Varying a minibinder against a DUF4189 protein

The surface this binder covers, on a DUF4189 domain-containing protein from Hyphomicrobiales, is an exposed strand flanked by helices and loops. The 77-residue minibinder lays its own strand along that edge and rests a helix beside it. Every structure and outcome here is a computed prediction, not a laboratory measurement.

Target sequence: MIAAALMAMGTTAALAESPSFCNQYASKAVHDARQARSNPRCNTNLHAGVFSTDFNVHYNWCLRVDRNRAYAGTDQREGHLRRCSVASGPGRPGGPVSAVTPPPEVTGSCRGVYIRHFTRPGPRALALGPGGCSSQYGRGSVDQAVSMALMACGRIARGPCRILETRGR

Starting binder: MTVEEAMRELERDEELFITLLQEYAGLPEEEQVRSILRDFGLDPDDEKAYEEFKRFRRRMKRELKEKGIGFELHFNN

Computed backbone of the complex, before any changes:
């Protein structure tokens, strides 16, 4: 049976998130905050907490909230980046690639995957591991995209994978 | 089971199709097709089944792309 049966996660409501999930969440939050602060078109009207570059700010908050609120925080940062990165056309899936710079830990062919990932429609997730990466997009939900990205990355990486980016619709 | 039955199953179960594409990602197209046929218990060396499934697989991939559904898997080696 395919992984879709595992995506029936009716037990995710109201549960505090794990250290593993929140490490991934906070890494993504810092990444998005850096992208916003490094692009003059994006570095305006930034909420200090939402766009903090302090990993611990995001990590500790994530431990206190459920998964839906964590995803909403991610969506807020991504929505800002999408709006400020659009040069001429509203409604483009994933926005322009020119505003996205892969961080140093994304190496080799995964740098191209990273850049292209931000042009893909949601629900989407990007996973990175030692020696490999996985981008999943246009899936049925963020949870499905995350699960598939970690599973696929885990088959090709030589160690644990983590989520670098997620987006809802 | 026939190749036609396998193709109909994959049309009905898009998630299974995507899972199989990911399982064999990185292999040449020919080996991917033969591996999927093998998973369905079909003869991977049956050239008629191979050609028919190869065309089907290419069509399904185009349809997924048009819908914006997909994945990328890449190695840093």
């Amino acid at each position: 049976m395919i992984a879709a049966a595992l995506m029936a996660m009716g037990t995710t409501a109201a549960l505090a998130e794990s250290p593993s999930f929140c490490n991934q969440y906070a890494s993504k939050a810092v990444h998005d905050a850096r992208q916003a602060r490094s692009n003059p078109r994006c570095n305006t009207n930034l909420h200090a907490g939402v766009f903090s570059t302090d990993f611990n700010v995001h990590y500790n908050w994530c431990l206190r909230v459920d998964r839906n609120r964590a995803y909403a925080g991610t969506d807020q940062r991504e929505g800002h980046l999408r709006r400020c990165s659009v040069a001429s056309g509203p409604g483009r899936p994933g926005g322009p690639v020119s505003a996205v710079t892969p961080p140093p830990e994304v190496t080799g062919s995964c740098r191209g995957v990273y850049i292209r990932h931000f042009t893909r429609p949601g629900p989407r997730a990007l996973a990175l591991g030692p020696g490999g990466c996985s981008s999943q997009y246009g899936r049925g939900s963020v949870d499905q995209a995350v699960s598939m990205a970690l599973m696929a990355c885990g088959r090709i990486a030589r160690g644990p994978c983590r989520i670098l980016e997620t987006r809802g619709r | 089971m026939t190749v036609e039955e396998a193709m109909r199953e994959l049309e009905r179960d898009e998630e299974l199709f995507i899972t199989l594409l990911q399982e064999y990602a990185g292999l040449p197209e020919e080996e991917q097709v033969r591996s999927i046929l093998r998973d369905f218990g079909l003869d991977p060396d049956d050239e008629k089944a191979y050609e028919e499934f190869k065309r089907f697989r290419r069509r399904m991939k185009r349809e997924l792309k048009e819908k914006g559904i997909g994945f990328e898997l890449h190695f840093n080696n």

Each design makes replacements in the baseline, the best binder so far, and is ranked against it.

Is the target predicted to be bound less tightly after F71M/N76S? The binder's F71 grazes the target strand, while its loop residue N76 hydrogen-bonds to the backbone of target T107 and G131. Yes, the predicted hold is weaker. No reliable pose emerges to show which replacement is responsible, and the start remains the baseline.

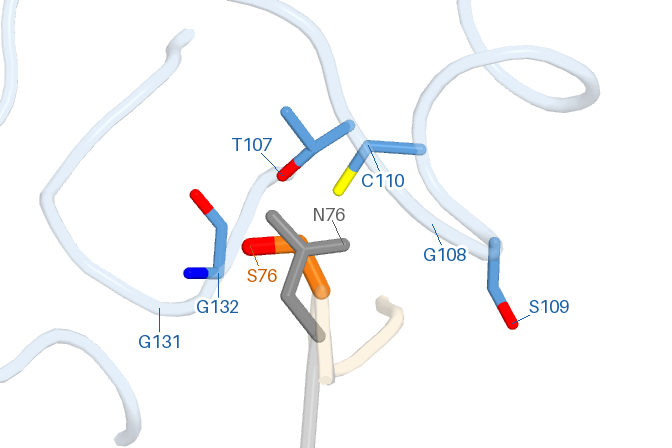
N76S near target T107 and G131, with the old side chain gray, the new one orange and target residues blue. Dashes in these pictures mark polar contacts in a single prediction; the text counts only contacts that most of the models share.

Does G26L/N76E improve modelled recognition of the target? The binder's loop residue G26 has no steady contact, and N76 holds target T107 and G131. Yes, predicted recognition improves, and both replacements carry forward. The pose shifts: L26 brushes target I156, E76 keeps G131 but loses T107, and binder T19 settles against target M148. The added hydrophobic contact may outweigh the lost hydrogen bonding.

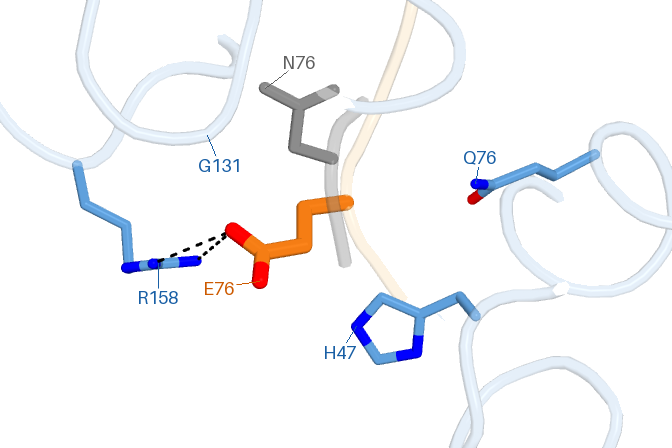
N76E with target G131 and R158.

Is computed binding better after T19L/L73Y, or not? On the binder helix, T19 touches target M148, and on the strand, L73 meets target A152 and I156. It is predicted to be far worse, with no dependable pose, so the baseline stands. Tyrosine may be too bulky and polar for that hydrophobic patch.

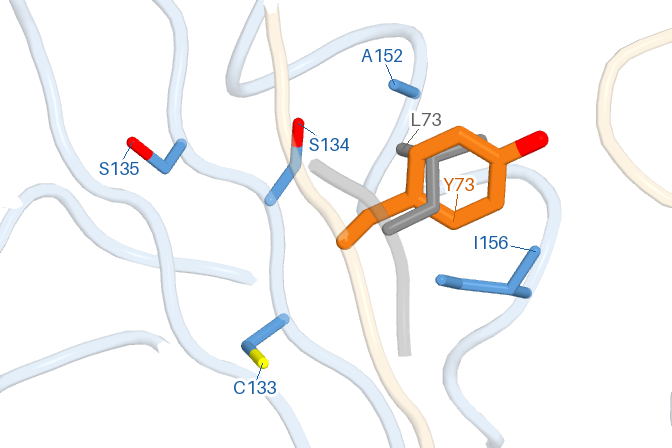
L73Y with target S134, A152 and I156.

Does E15T/I69M make the binder less effective? Its helix residue E15 forms a salt bridge with target R139 and a hydrogen bond with Q144, while loop residue I69 leans on target G138. Yes, far less effective in the prediction, and the pair is dropped. The placement is uncertain, but threonine has no charge to offer R139, a plausible cost.

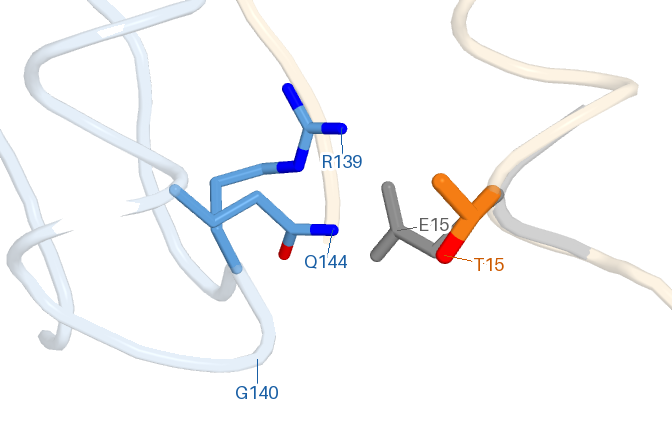
E15T with target R139 and Q144.

Would the binder be expected to bind better or worse after Q22K/E31Q? Its helix residue Q22 touches target Q136, M148, A152 and R155, whereas E31, on the next helix, has no lasting contact. Far worse, as modelled, with no settled pose, so neither stays. Both replacements make the binder more positive, which may suit this arginine-rich site poorly.

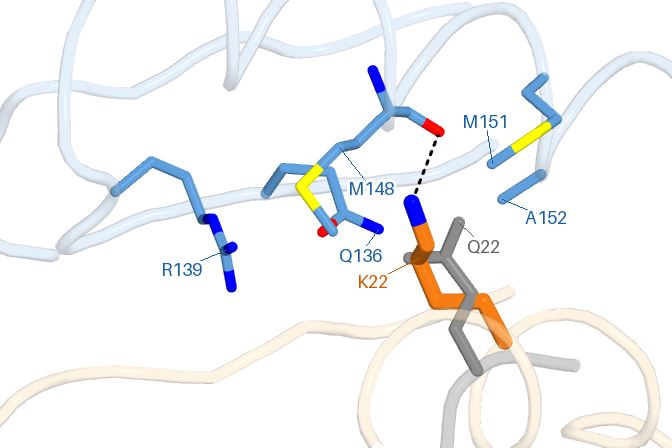
Q22K with target Q136, M148 and A152.

Is L27F/F71I bad news for binding? The binder's loop residue L27 has no regular partner, and F71 only skims target S135, Q136 and Y137. Yes, predicted binding suffers badly, and the baseline holds. The design finds no convincing pose, and such sparse contacts do not explain the loss.

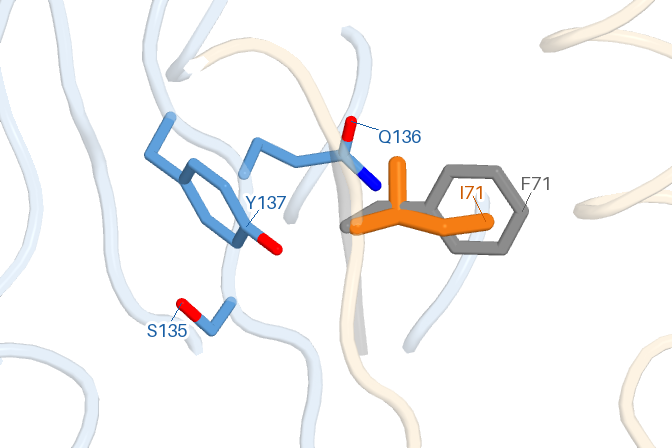
F71I with target S135, Q136 and Y137.

Will the target be held less tightly, as modelled, after T19M/I69L? Binder T19 rests on target M148, and binder I69 on target G138. Yes, the expected hold is far weaker, and both are discarded. With no trustworthy pose, one can only suspect that these positions are sensitive to side-chain shape, as both lose a branch next to the backbone.

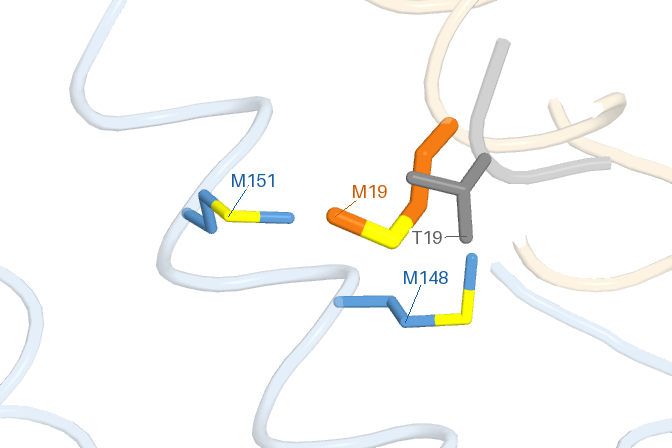
T19M with target M148 and M151.

Does E31T/G68F bring better recognition? Binder E31 makes no stable contact, and the loop residue G68 lightly touches target P121, Y137 and G138. No, computed recognition worsens sharply, leaving the baseline as it is. The complex is poorly defined, perhaps because the loop needs glycine's flexibility or lacks room for a ring.

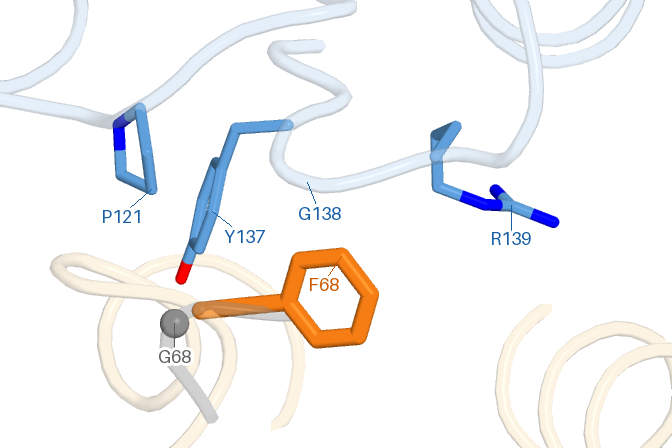
G68F with target P121, Y137 and G138.

Is modelled binding better after L26F/E72K, or not? Binder L26 brushes target I156, while the strand residue E72 forms salt bridges with target R116 and R120. It is far worse by prediction, with no clear placement, and neither is kept. Lysine facing two arginines probably turns attraction into repulsion, though L26F may contribute.

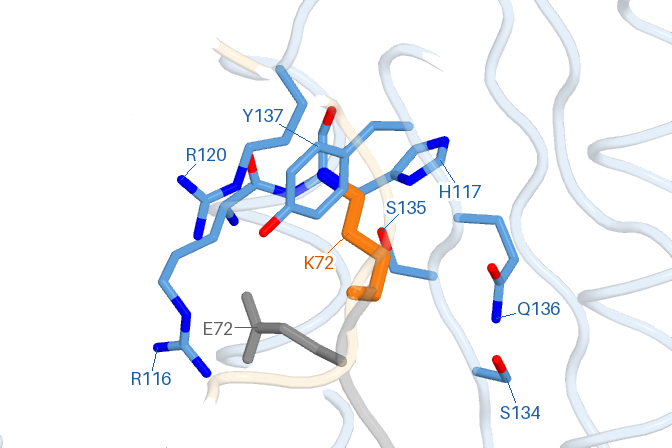
E72K with target R116, R120 and S135.

Does Q22N/E76N render the binder less effective? Its Q22 hydrogen-bonds to target Q136 and the backbone of M148, and its E76 contacts only target G131. No, it is predicted to be far more effective and becomes the baseline. N22 keeps the Q136 bond and lies against M148. The restored N76 retains G131, hydrogen-bonds to target T107 and G108, and touches C110. Short, neutral amides seem to fit both places, though their shares of the gain cannot be separated.

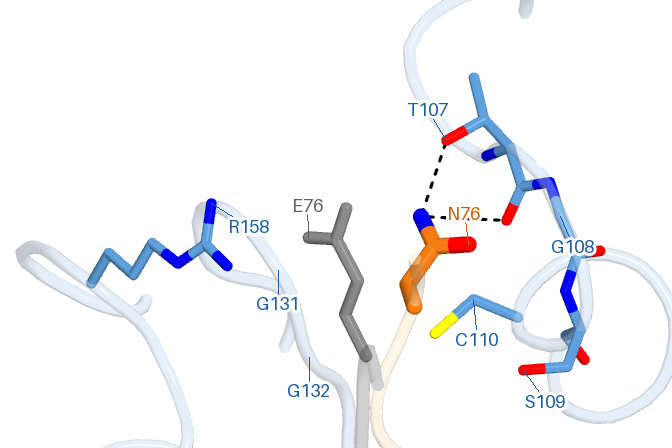
E76N with target T107, G108, C110 and G131.

Would computed binding be better or worse after E15Y/E72Y? Binder E15 pairs with target R139, and binder E72 with target R116 and R120. Much worse, according to the prediction, so the glutamates stay. No credible pose appears, likely because neutral rings cannot replace the salt bridges.

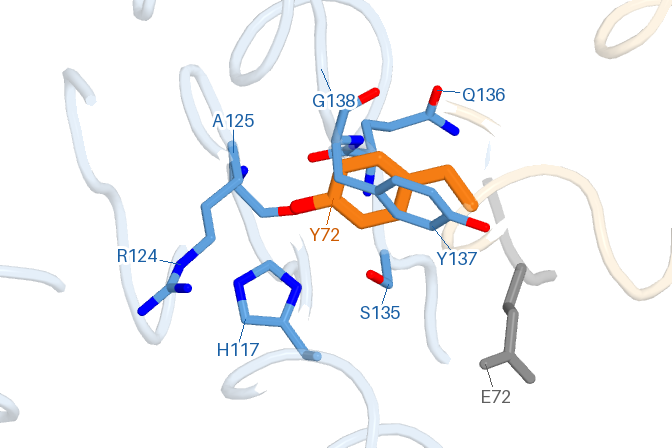
E72Y with target H117, S135 and Y137.

Does E15D/N22Q spell trouble for binding? The binder's E15 contacts target R139 and Q144, and its N22 contacts target Q136 and M148. Yes, modelled binding suffers, and the baseline is unchanged. D15 still bridges to R139 and Q22 still bonds to Q136, but binder L26 loses its packing against target I156. Altered side-chain lengths may seat the helix less well.

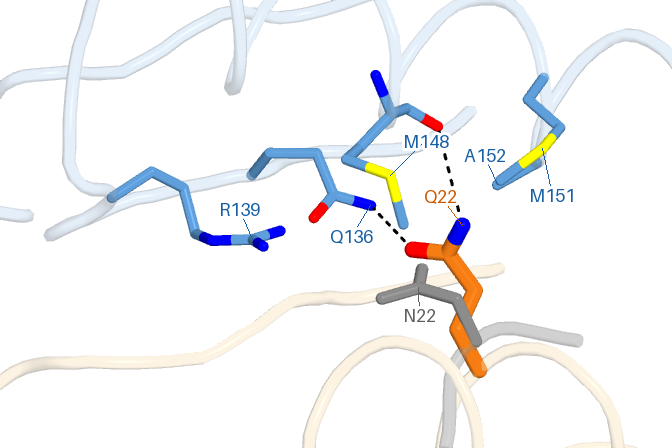
N22Q with target Q136, M148 and A152.

Is the target expected to be bound less tightly after L73V/F75R? Both binder strand residues lie against target I156; L73 also reaches A152, and the F75 backbone bonds to target S109. No, the predicted hold is tighter, making this the new baseline. V73 and R75 keep only I156, while binder N22 gains packing against target A152 and binder E23 against target R155. The smaller valine may let the helix settle differently, but other helix contacts are lost, so the reason is unclear.

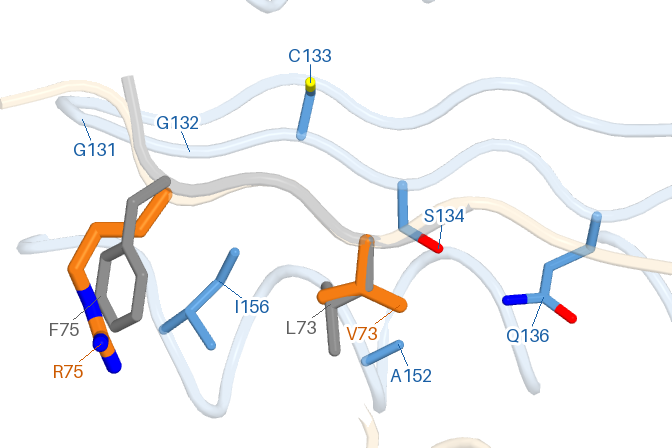
L73V/F75R with target A152 and I156.

Does G70L/E72L improve recognition? Binder G70 and E72 pair backbone to backbone with target Y137 and S135, and E72 also holds target R116 and R120. No, predicted recognition falls steeply, and both are set aside. The pose is unresolved, but losing the salt bridges and crowding the paired strands are both plausible causes.

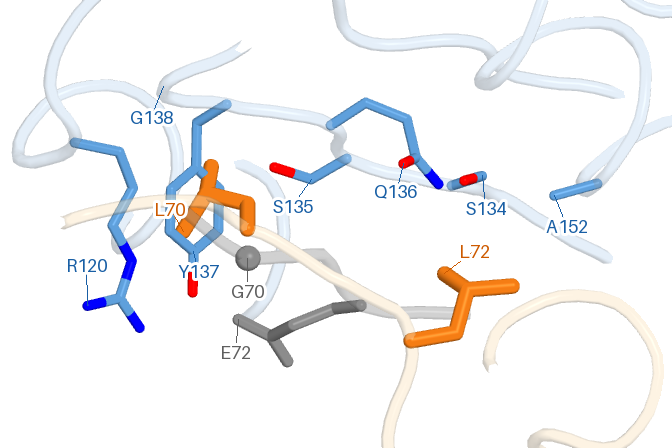
G70L/E72L with target R120, S135 and Y137.

Is predicted binding any better after L20I/N22D? In the binder helix, L20 has no steady target contact, while N22 touches target Q136, M148 and A152. No, it is computed to be far worse, and the baseline stays. I20 remains uninvolved. D22 gives up those contacts for a salt bridge with target R155, which binder E23 loses. The neighboring acids may be competing for one arginine.

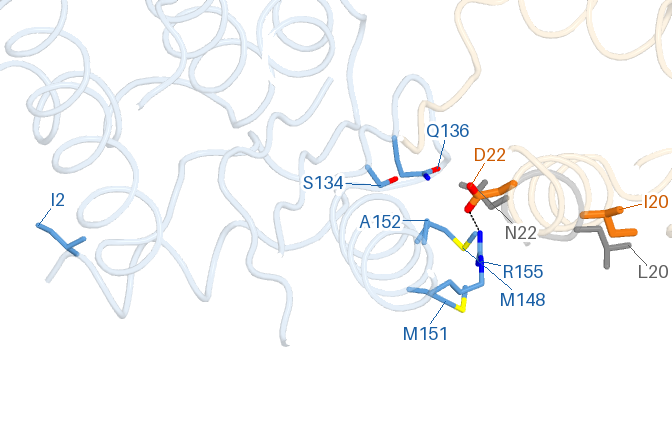
L20I/N22D with target Q136, M148 and R155.

Does I18H/L26R leave the binder less effective? Its helix residue I18 sits against target R139, and its L26 against target I156. Yes, it is predicted to be far less effective, so neither is adopted. H18 keeps R139 and adds target Q136 and M148, and R26 still touches I156, although binder E23 loses packing against target R155. The contacts hardly explain the drop; partly burying polar groups in place of hydrophobic ones may be costly.

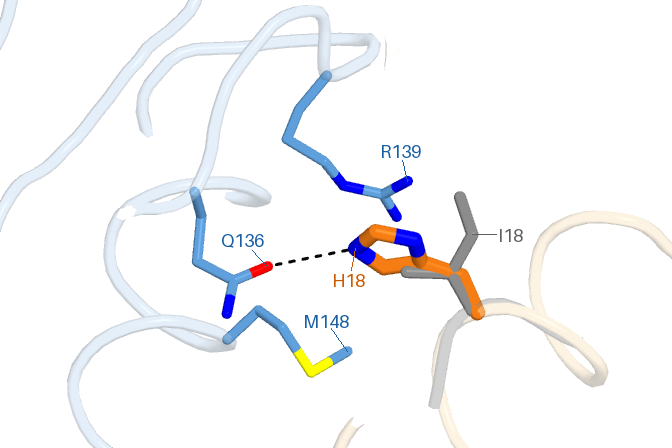
I18H with target Q136, R139 and M148.

The best design overall differs from the start by Q22N/G26L/L73V/F75R. It is predicted to bind far better, with a confidently modelled interface.

Final binder: MTVEEAMRELERDEELFITLLNEYALLPEEEQVRSILRDFGLDPDDEKAYEEFKRFRRRMKRELKEKGIGFEVHRNN

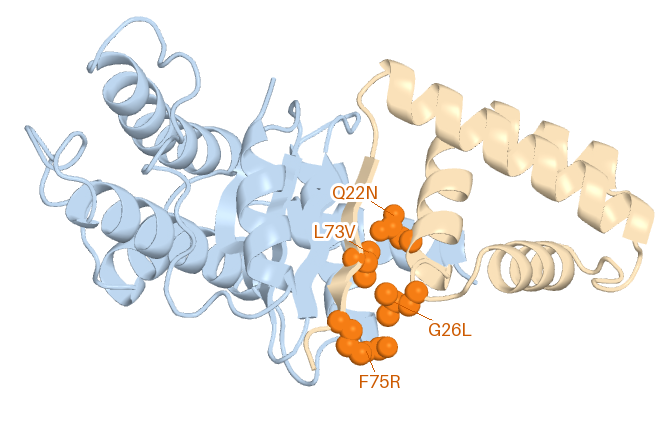
The final complex, with the target pale blue, the binder pale orange and side chains that differ from the start as orange spheres.

The predictions favor a binder strand whose backbone pairs with the target's through G70, E72 and H74, followed by an asparagine at 76 to hydrogen-bond with the target loops. They favor glutamates at binder positions 15, 23 and 72, facing target R139, R155 and the R116/R120 pair respectively. A short, neutral amide suits position 22, beside target Q136. Aliphatic side chains suit 18, 26 and 73, the last two meeting target I156, where binder R75 is also accommodated.

Because the replacements come in pairs, the cautions are inferences. The predictions argue against removing the negative charge at binder position 15 or 72, placing either charge at 22, adding bulk at 19, 68, 70 or 73, and assuming that a lightly engaged residue such as F71 is free to change.